# Substitutions in a minibinder designed against ThiS

## Sequences and binding site

Target, thiamine biosynthesis protein ThiS from a Verrucomicrobiota bacterium: MERLGHGAYRDVKIIVNGQSHSIADPQTIDGLVQELKLIPETLLIEHNGKALHRGEWQRRAMQDGDKIELIRVVAGG

Starting binder, 76 residues: QPLLPEDLARFTEDLVDLIREARAAGRSPSPAEVYVARPGESPLEAVRRAIREEGPIRNLEIYLGDEPPLRIERIQ

Modelled complex:
């Protein structure tokens, strides 16, 4: 996709587990989880160093430069 | 004793509270550690002990006796 930097839409760049990721502006943490097709129930997310309860994800918007850490709990080997 | 999916979900939400508590106490995330749950110690109790000793843990394996371990790991 070309960058339509003059008003067609905007990308926000965030850092997810140390790697750059582009998202639509605006987008919430819940939206990111859905975009990445992650399993919510055993997913722990830190947004700029703050661990989030799952119920907070739809209210947490992301901004350019935000740091997201995605952590999962797995049973089994 | 295998953990049910509901147990893992509850554990994950409780883990958020533990991590918030640790960060409020000024602790930083620590490297991966391997912990063995003590007799009678639940997975959450083992994590609480690990965090108390080393601070918040991002890559943690907890061995629950004969059961497969619980892993708390970054997604790749």
């Amino acid at each position: 996709m070309e960058r339509l930097g003059h008003g067609a839409y905007r990308d926000v760049k965030i850092i997810v587990n140390g790697q750059s990721h582009s998202i639509a502006d605006p987008q919430t943490i819940d939206g990111l989880v859905q975009e990445l097709k992650l399993i919510p129930e055993t997913l722990l997310i830190e947004h700029n160093g703050k661990a989030l309860h799952r119920g907070e994800w739809q209210r947490r918007a992301m901004q350019d430069g935000d740091k997201i850490e995605l952590i999962r709990v797995v049973a089994g080997g | 004793q295998p953990l049910l999916p509901e147990d893992l979900a509850r554990f994950t939400e409780d883990l958020v509270d533990l991590i918030r508590e640790a960060r409020a106490a000024g602790r930083s995330p620590s490297p991966a550690e391997v912990y063995v749950a003590r007799p009678g110690e639940s997975p959450l109790e083992a994590v609480r002990r690990a965090i108390r000793e080393e601070g918040p843990i991002r890559n943690l394996e907890i061995y629950l006796g004969d059961e497969p371990p619980l892993r708390i790991e970054r997604i790749q």

The binder's first helix lies across a largely hydrophobic surface formed by target T42, L43, L44, A51 and V73, bordered by the polar target residues E46, H53, R54 and E56. The binder's third strand and its flanking residues pair with the target backbone between L70 and G76. No binding was measured, and every structure and effect described here comes from a computational prediction.

Each mutant is compared with the template, the best design up to that point, which is initially the starting binder. Residues belong to the binder unless marked as the target's.

## The periphery and the helix face

Where E67R is made, the binder's predicted affinity is preserved. Neither side chain makes lasting contact with the target from this loop position, which probably explains why the charge reversal matters little. The template keeps E67.

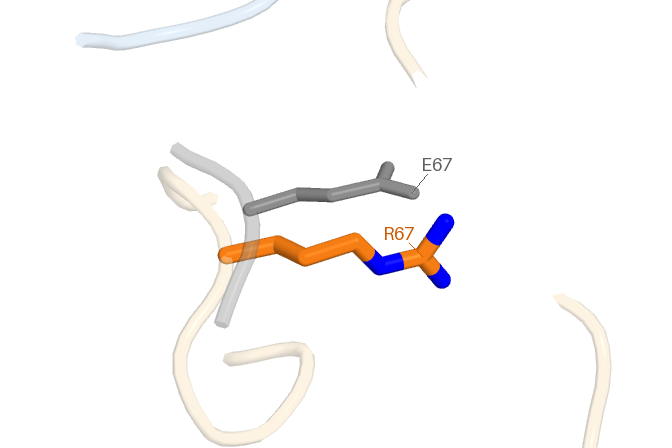
E67R, with no target residue near enough to draw; close-ups show the old side chain in gray, the new one in orange and target residues in blue. Only one of the repeated predictions is pictured each time, with dashes for its possible hydrogen bonds; the discussion ignores those that don't recur across predictions.

The combination of F11I, L15I and I72F is expected to weaken binding. In the template, F11 rests on target V73 and L15 on target L44, while I72 only grazes the target strand. The mutant cannot be placed reliably, so its contacts are unknown. Reshaping these hydrophobic side chains may spoil their fit, and the substitutions are dropped.

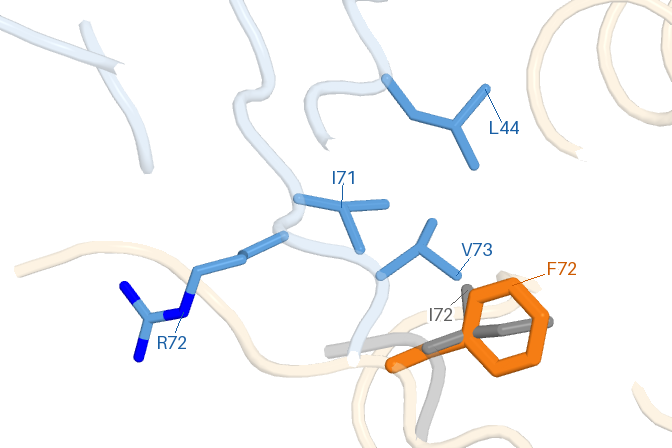
I72F beside target L44, I71, R72 and V73.

Introducing A9E, T12I and E13D into the helix leaves the computed affinity about the same. E9 exchanges packing on target E41 for a salt bridge to target R54, and I12 covers target T42, L43, L44 and V73 as threonine does. The shorter D13 keeps the hydrogen bond to target H53 but loses contact with target R54. Gains and losses may cancel, and the template is unchanged.

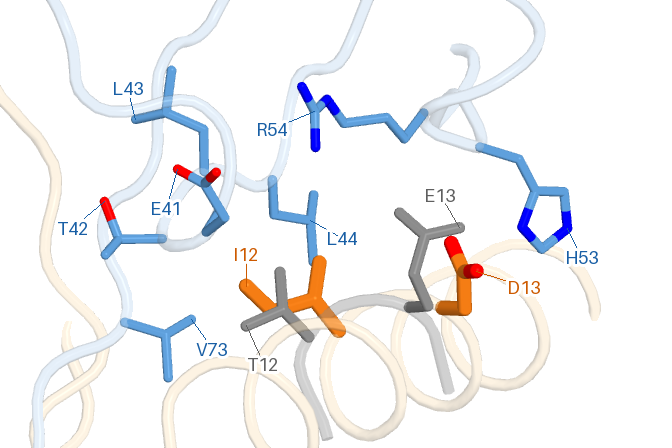
T12I and E13D with target E41 to L44, H53, R54 and V73.

Following T12H, R20N and R74H, the target is predicted to be bound less well than by the template. H12 gains a hydrogen bond to the backbone of target E41 but leaves target L43 and L44. N20 retains target A51 without the salt bridge to target E56, and H74, on the strand, loses the bonds to target N17 and E69. Any of these losses could contribute, and the mutant is set aside.

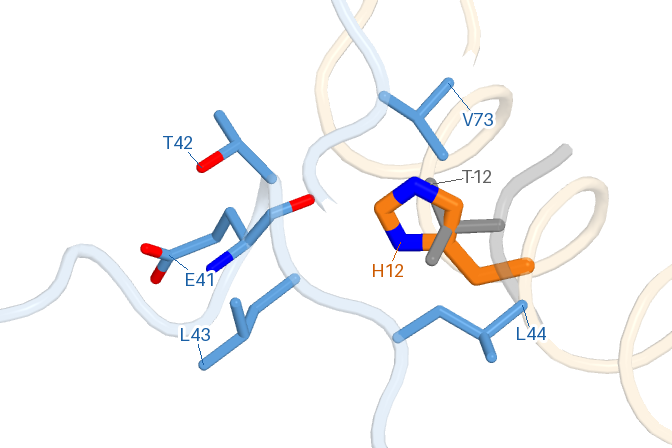
T12H with target E41 to L44 and V73.

With L8F, V16Y and D17E, the modelled affinity falls sharply. On the template's helix, L8 touches target T42 and A75, V16 sits among target L44, A51, L52 and H53, and D17 hydrogen-bonds to that histidine. All the replacements are larger, so crowding is plausible, but there is no dependable model of the complex to confirm it. None is retained.

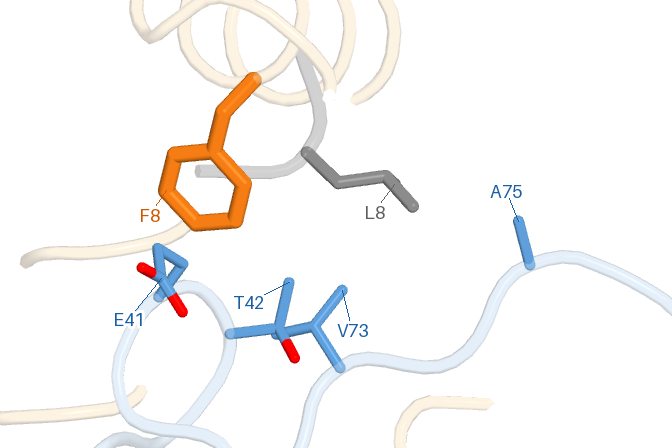
L8F laid onto the template's pose, near target E41, T42, V73 and A75.

## Target H53 and the strand edge

Where E13Q, R74L and I75F are made, predicted affinity drops, and the template stands. The mutant's position on the target is uncertain. Q13 removes a charge beside target H53 and R54, leucine cannot reproduce the R74 salt bridge to target E69, and F75 adds bulk where isoleucine meets target L38, L70 and R72. Their effects cannot be separated.

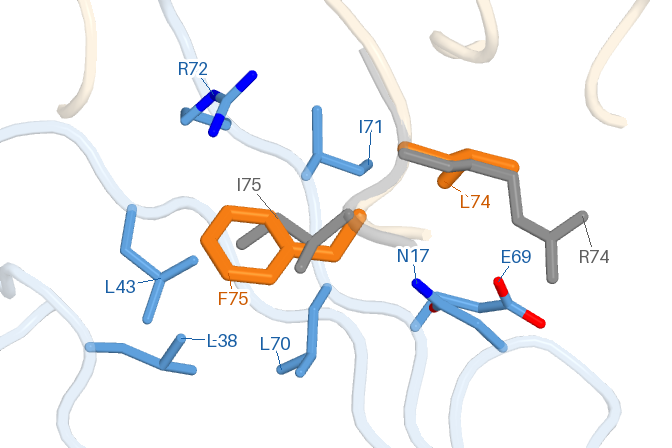
I75F and R74L with target N17, L38, L43 and E69 to R72.

D17Q alone is expected to weaken binding and is not adopted. In the template, aspartate hydrogen-bonds from the helix to target H53. Glutamine can also form hydrogen bonds, but it is longer and neutral. A short acidic side chain therefore seems to suit this histidine, although the mutant is too uncertainly placed to show what becomes of the contact.

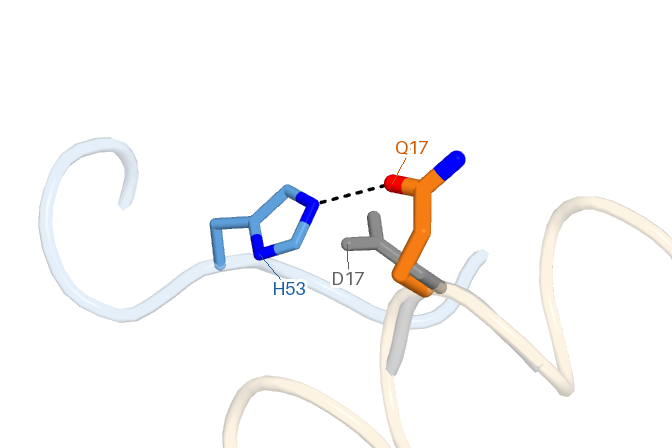
D17Q beside target H53.

Introducing D17F, R71E and E73A greatly decreases the computed affinity, and no convincing bound arrangement emerges. Phenylalanine cannot keep the hydrogen bond to target H53, nor alanine the salt bridge to target R72. R71 pairs with target V74 through its backbone, so the effect of reversing its charge is less clear. The mutant is discarded.

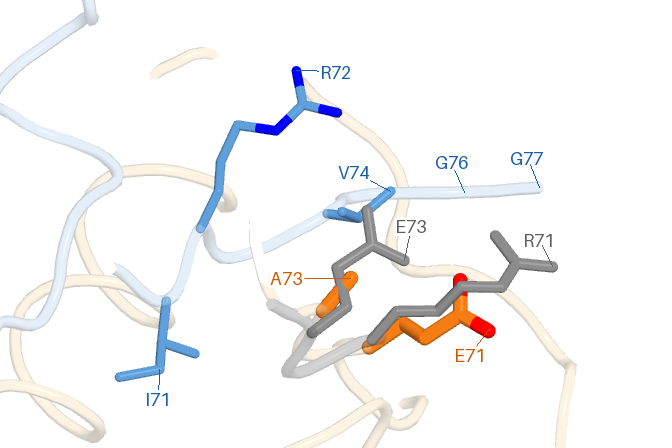
E73A and R71E with target I71, R72, V74, G76 and G77.

Following F11G, R20L and I75D, predicted binding is far worse than that of the template, which is retained. Glycine removes the ring that lies on target V73 and may loosen the helix, while leucine forfeits the salt bridge to target E56. Aspartate would bring charge against target L38 and L70. These remain chemical inferences, since the mutant's binding mode is unresolved.

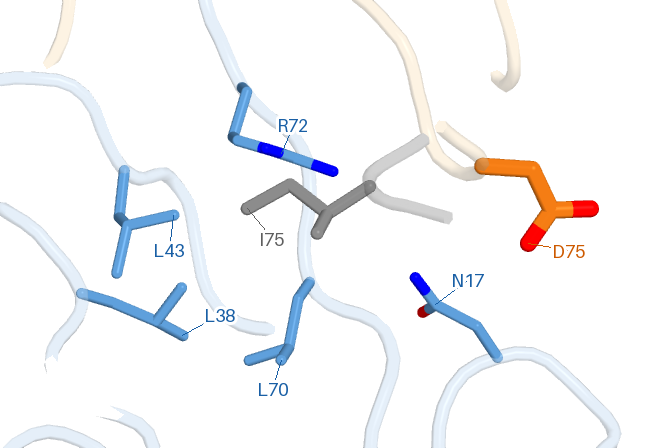
I75D with target N17, L38, L43, L70 and R72.

## The hydrophobic patch, paired strand and surrounding loops

With T12I, R27K and E61V, the predicted affinity rises. I12 meets the same target residues as threonine (T42, L43, L44 and V73), but with a wholly nonpolar side chain that may suit them better. Loop position 27 and strand position 61 make no persistent target contact before or after. Elsewhere, R58 gains packing on target E69 and I72 on target V73, while L8, A9 and P68 lose contact with target A75, E41 and G76, respectively.

T12I brings no net gain alongside A9E and E13D, so the improvement cannot be assigned to it alone. All three substitutions pass into the new template.

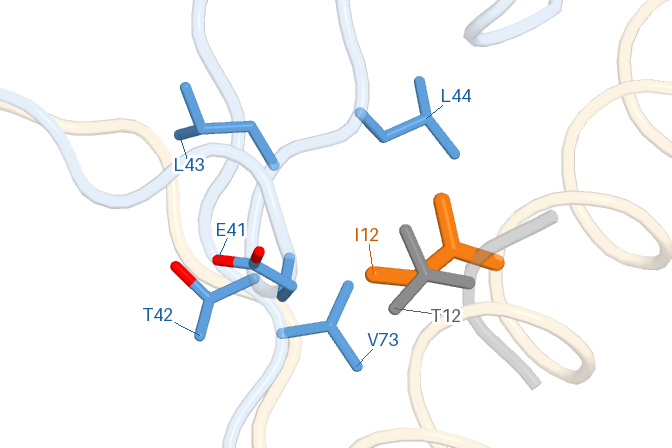
T12I against target E41 to L44 and V73.

Where L3S, E13I and R74Y are made, modelled affinity drops steeply, and the mutant is not kept. L3, in a loop, has no steady partner on the target. Isoleucine cannot make the E13 hydrogen bonds to target H53 and R54, and tyrosine lacks the charge that pairs R74 with target E69. These polar losses are likely contributors, though the complex is not reliably modelled.

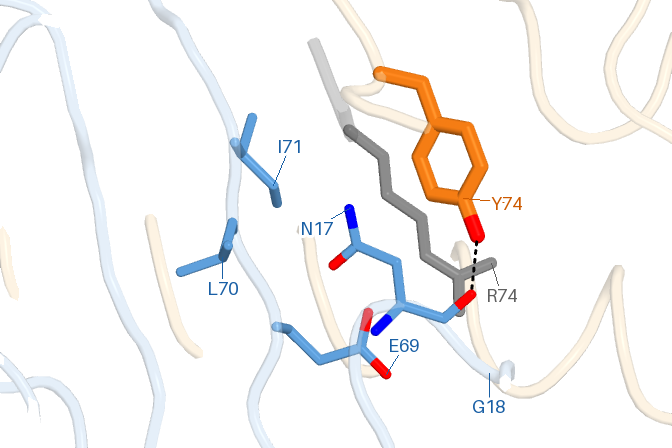
R74Y with target N17, G18, E69, L70 and I71.

Together, L8I, E13D and I75V are expected to leave binding much as it is. I8 keeps target V73 but loses target T42, and D13 retains only its hydrogen bond to target H53. V75 trades packing on target L38 for target I71 while preserving its backbone bonds to target N17 and L70. New contacts elsewhere, including a salt bridge from E73 to target R72, may compensate. The template stays the same.

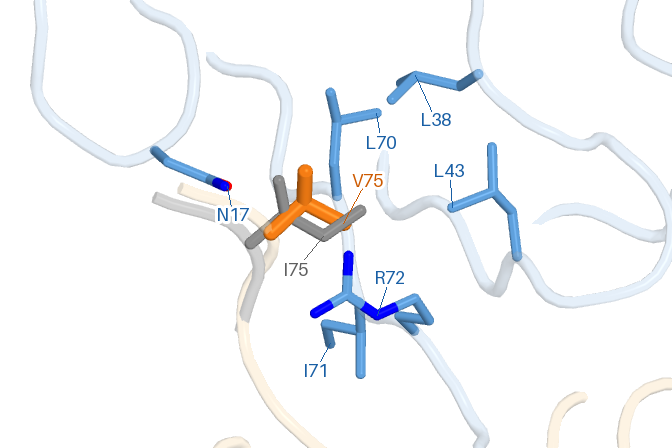
I75V with target N17, L38, L43, L70, I71 and R72.

Introducing R38L leaves the predicted affinity essentially unchanged. Neither arginine nor leucine engages the target from this loop, and a regained contact between P68 and target G76 brings no evident benefit. The template keeps R38.

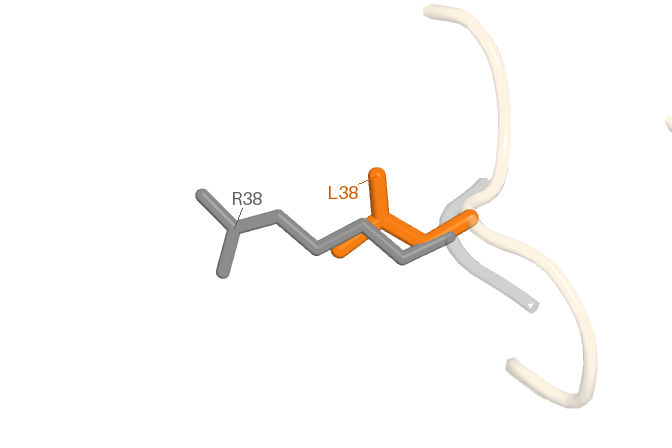
R38L, with no target residue close enough to be shown.

Following R71I, the target is predicted to be bound about as well as by the template. Isoleucine loses a hydrogen bond to the backbone of target G76 but keeps both packing and backbone pairing with target V74. The pairing may matter more here than the arginine side chain does. The substitution is not carried forward.

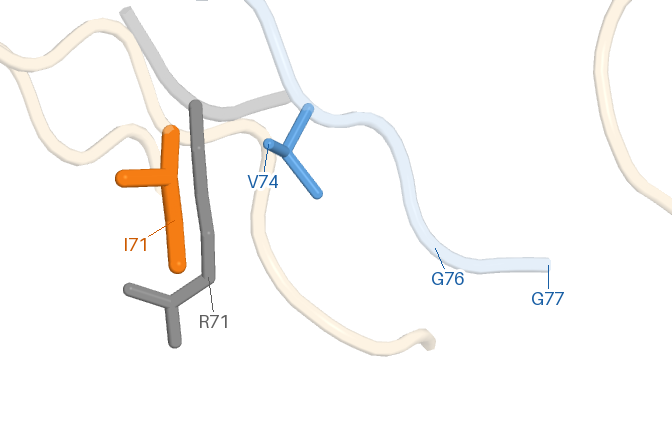
R71I beside target V74, G76 and G77.

With V16E, R58Y and R71P, the computed affinity falls far below the template's, and the mutant is rejected. It has no trustworthy placement, so the cause is open. E16 puts charge at a position that packs on target L44 and A51, Y58 gives up the loop's salt bridges to target E46 and E69, and P71 lacks the backbone NH used in strand pairing, here opposite target V74.

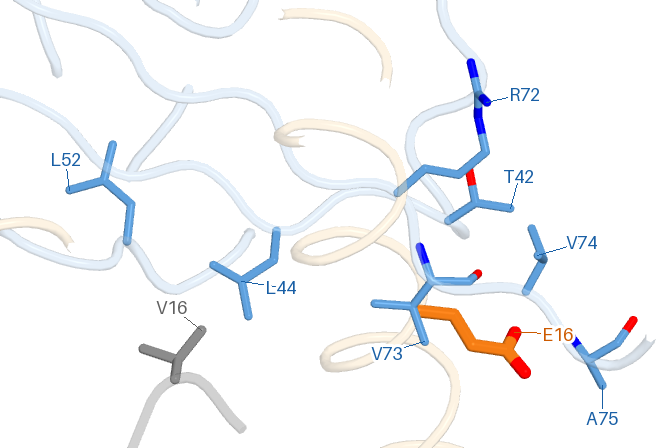
V16E laid onto the template's pose, with target T42, L44, L52 and R72 to A75.

## Target L44 and its polar surroundings

Where L3F, I12E and E13D are made, predicted affinity declines greatly, and no well-defined complex results. L3 has no lasting target contact in the template, and E13D appears in earlier mutants that change little. Suspicion thus falls on I12E, which would press a carboxylate against target L43, L44 and V73, although it is not tested alone. The template is retained.

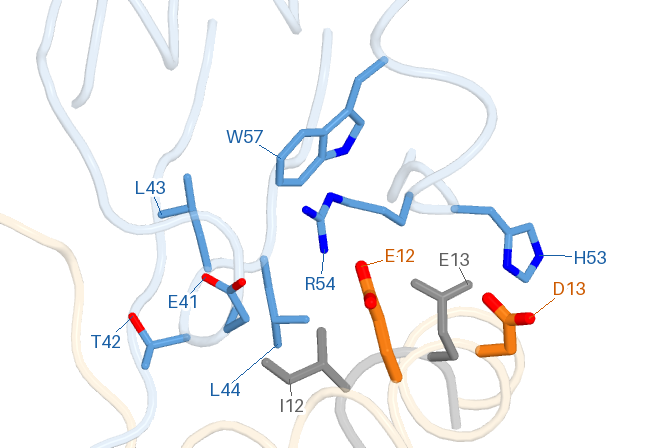
I12E and E13D with target E41 to L44, H53, R54 and W57.

I12Y is expected to weaken binding. Tyrosine keeps the isoleucine's packing partners, reaches target R72 and adds hydrogen bonds to the backbone of target T42 and V73. These contacts do not explain the decline, though accommodating the large ring may carry a cost. I12 remains in the template.

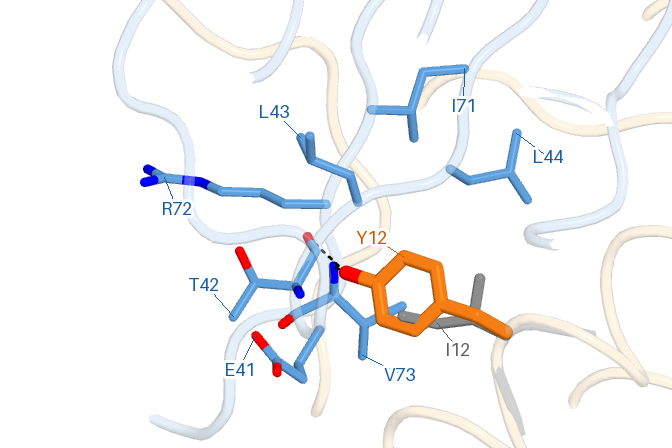
I12Y with target E41 to L44 and I71 to V73.

Introducing R20K leaves the modelled affinity about where it is. Lysine preserves the packing on target A51 and the hydrogen bond to its backbone, but loses the salt bridge to target E56. That bridge therefore appears dispensable, at least when this helix position stays long and basic. The template keeps R20.

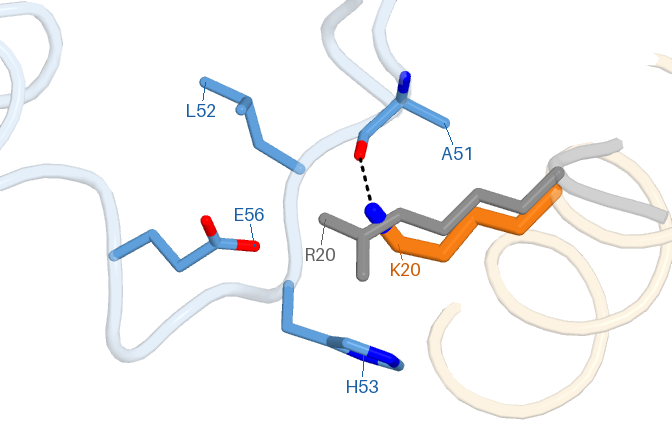
R20K with target A51, L52, H53 and E56.

Following R58Y, the target is predicted to be bound far better than by the template. Arginine in this loop forms salt bridges to target E46 and E69, whereas tyrosine hydrogen-bonds to target E46 and packs against both it and target I71. The ring plausibly suits this mixed surface by covering a nonpolar side chain while still offering the acid a partner. Elsewhere, P68 regains target G76, R23 loses a hydrogen bond to target G49, and I75 leaves target L38.

This mutant becomes the template. Its result suggests that the earlier loss with V16E, R58Y and R71P stems from one or both of the other substitutions.

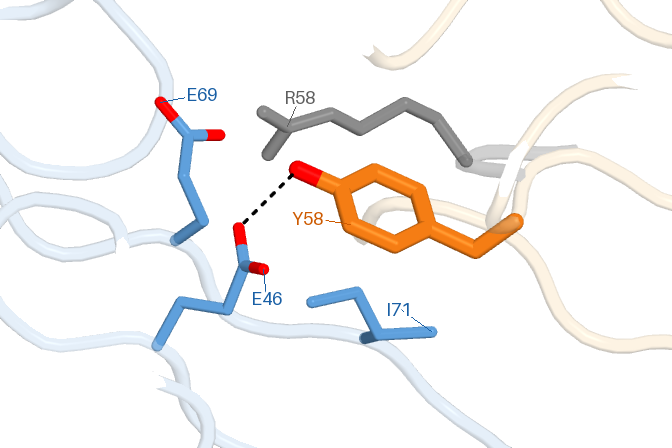
R58Y with target E46, E69 and I71.

## The interface as a whole

The best design carries T12I, R27K, R58Y and E61V. It is predicted to bind far better than the starting binder, and its interface is modelled with confidence.

Final binder: QPLLPEDLARFIEDLVDLIREARAAGKSPSPAEVYVARPGESPLEAVRRAIREEGPIYNLVIYLGDEPPLRIERIQ

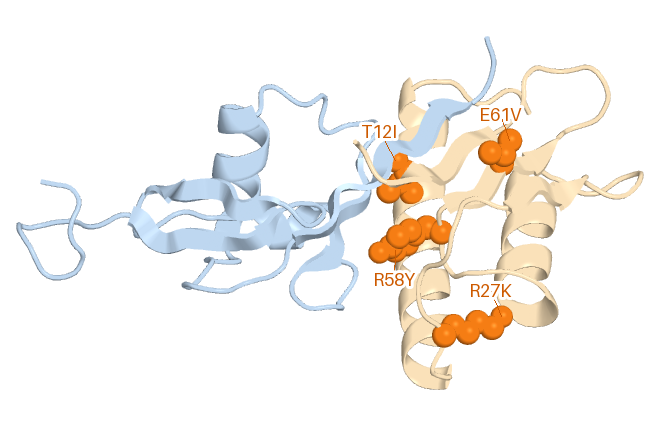
The final complex, with the target in pale blue, the binder in pale orange and side chains that differ from the start as orange spheres.

The predictions favor a helix that covers the surface around target L44, A51 and V73 with nonpolar side chains, here L8, F11, I12, L15, V16 and I19. Position 12 does best with a compact, branched residue. At the border, they favor aspartate at 17 beside target H53, and accept either acid at 13 and either arginine or lysine at 20. The clearest individual gain comes from tyrosine at 58, against target E46 and I71. Positions 71, 73 and 75 supply backbone pairing, with isoleucine tolerated at 71 and valine at 75, while R74 links to target N17 and E69.

The predictions disfavor tyrosine at 12 and glutamine at 17. On the less direct evidence of combined substitutions, they also argue against acids at 12, 16 or 75, aromatic rings at 16 or 75, glycine at 11, proline at 71, and removal of the charge at 13 or 74.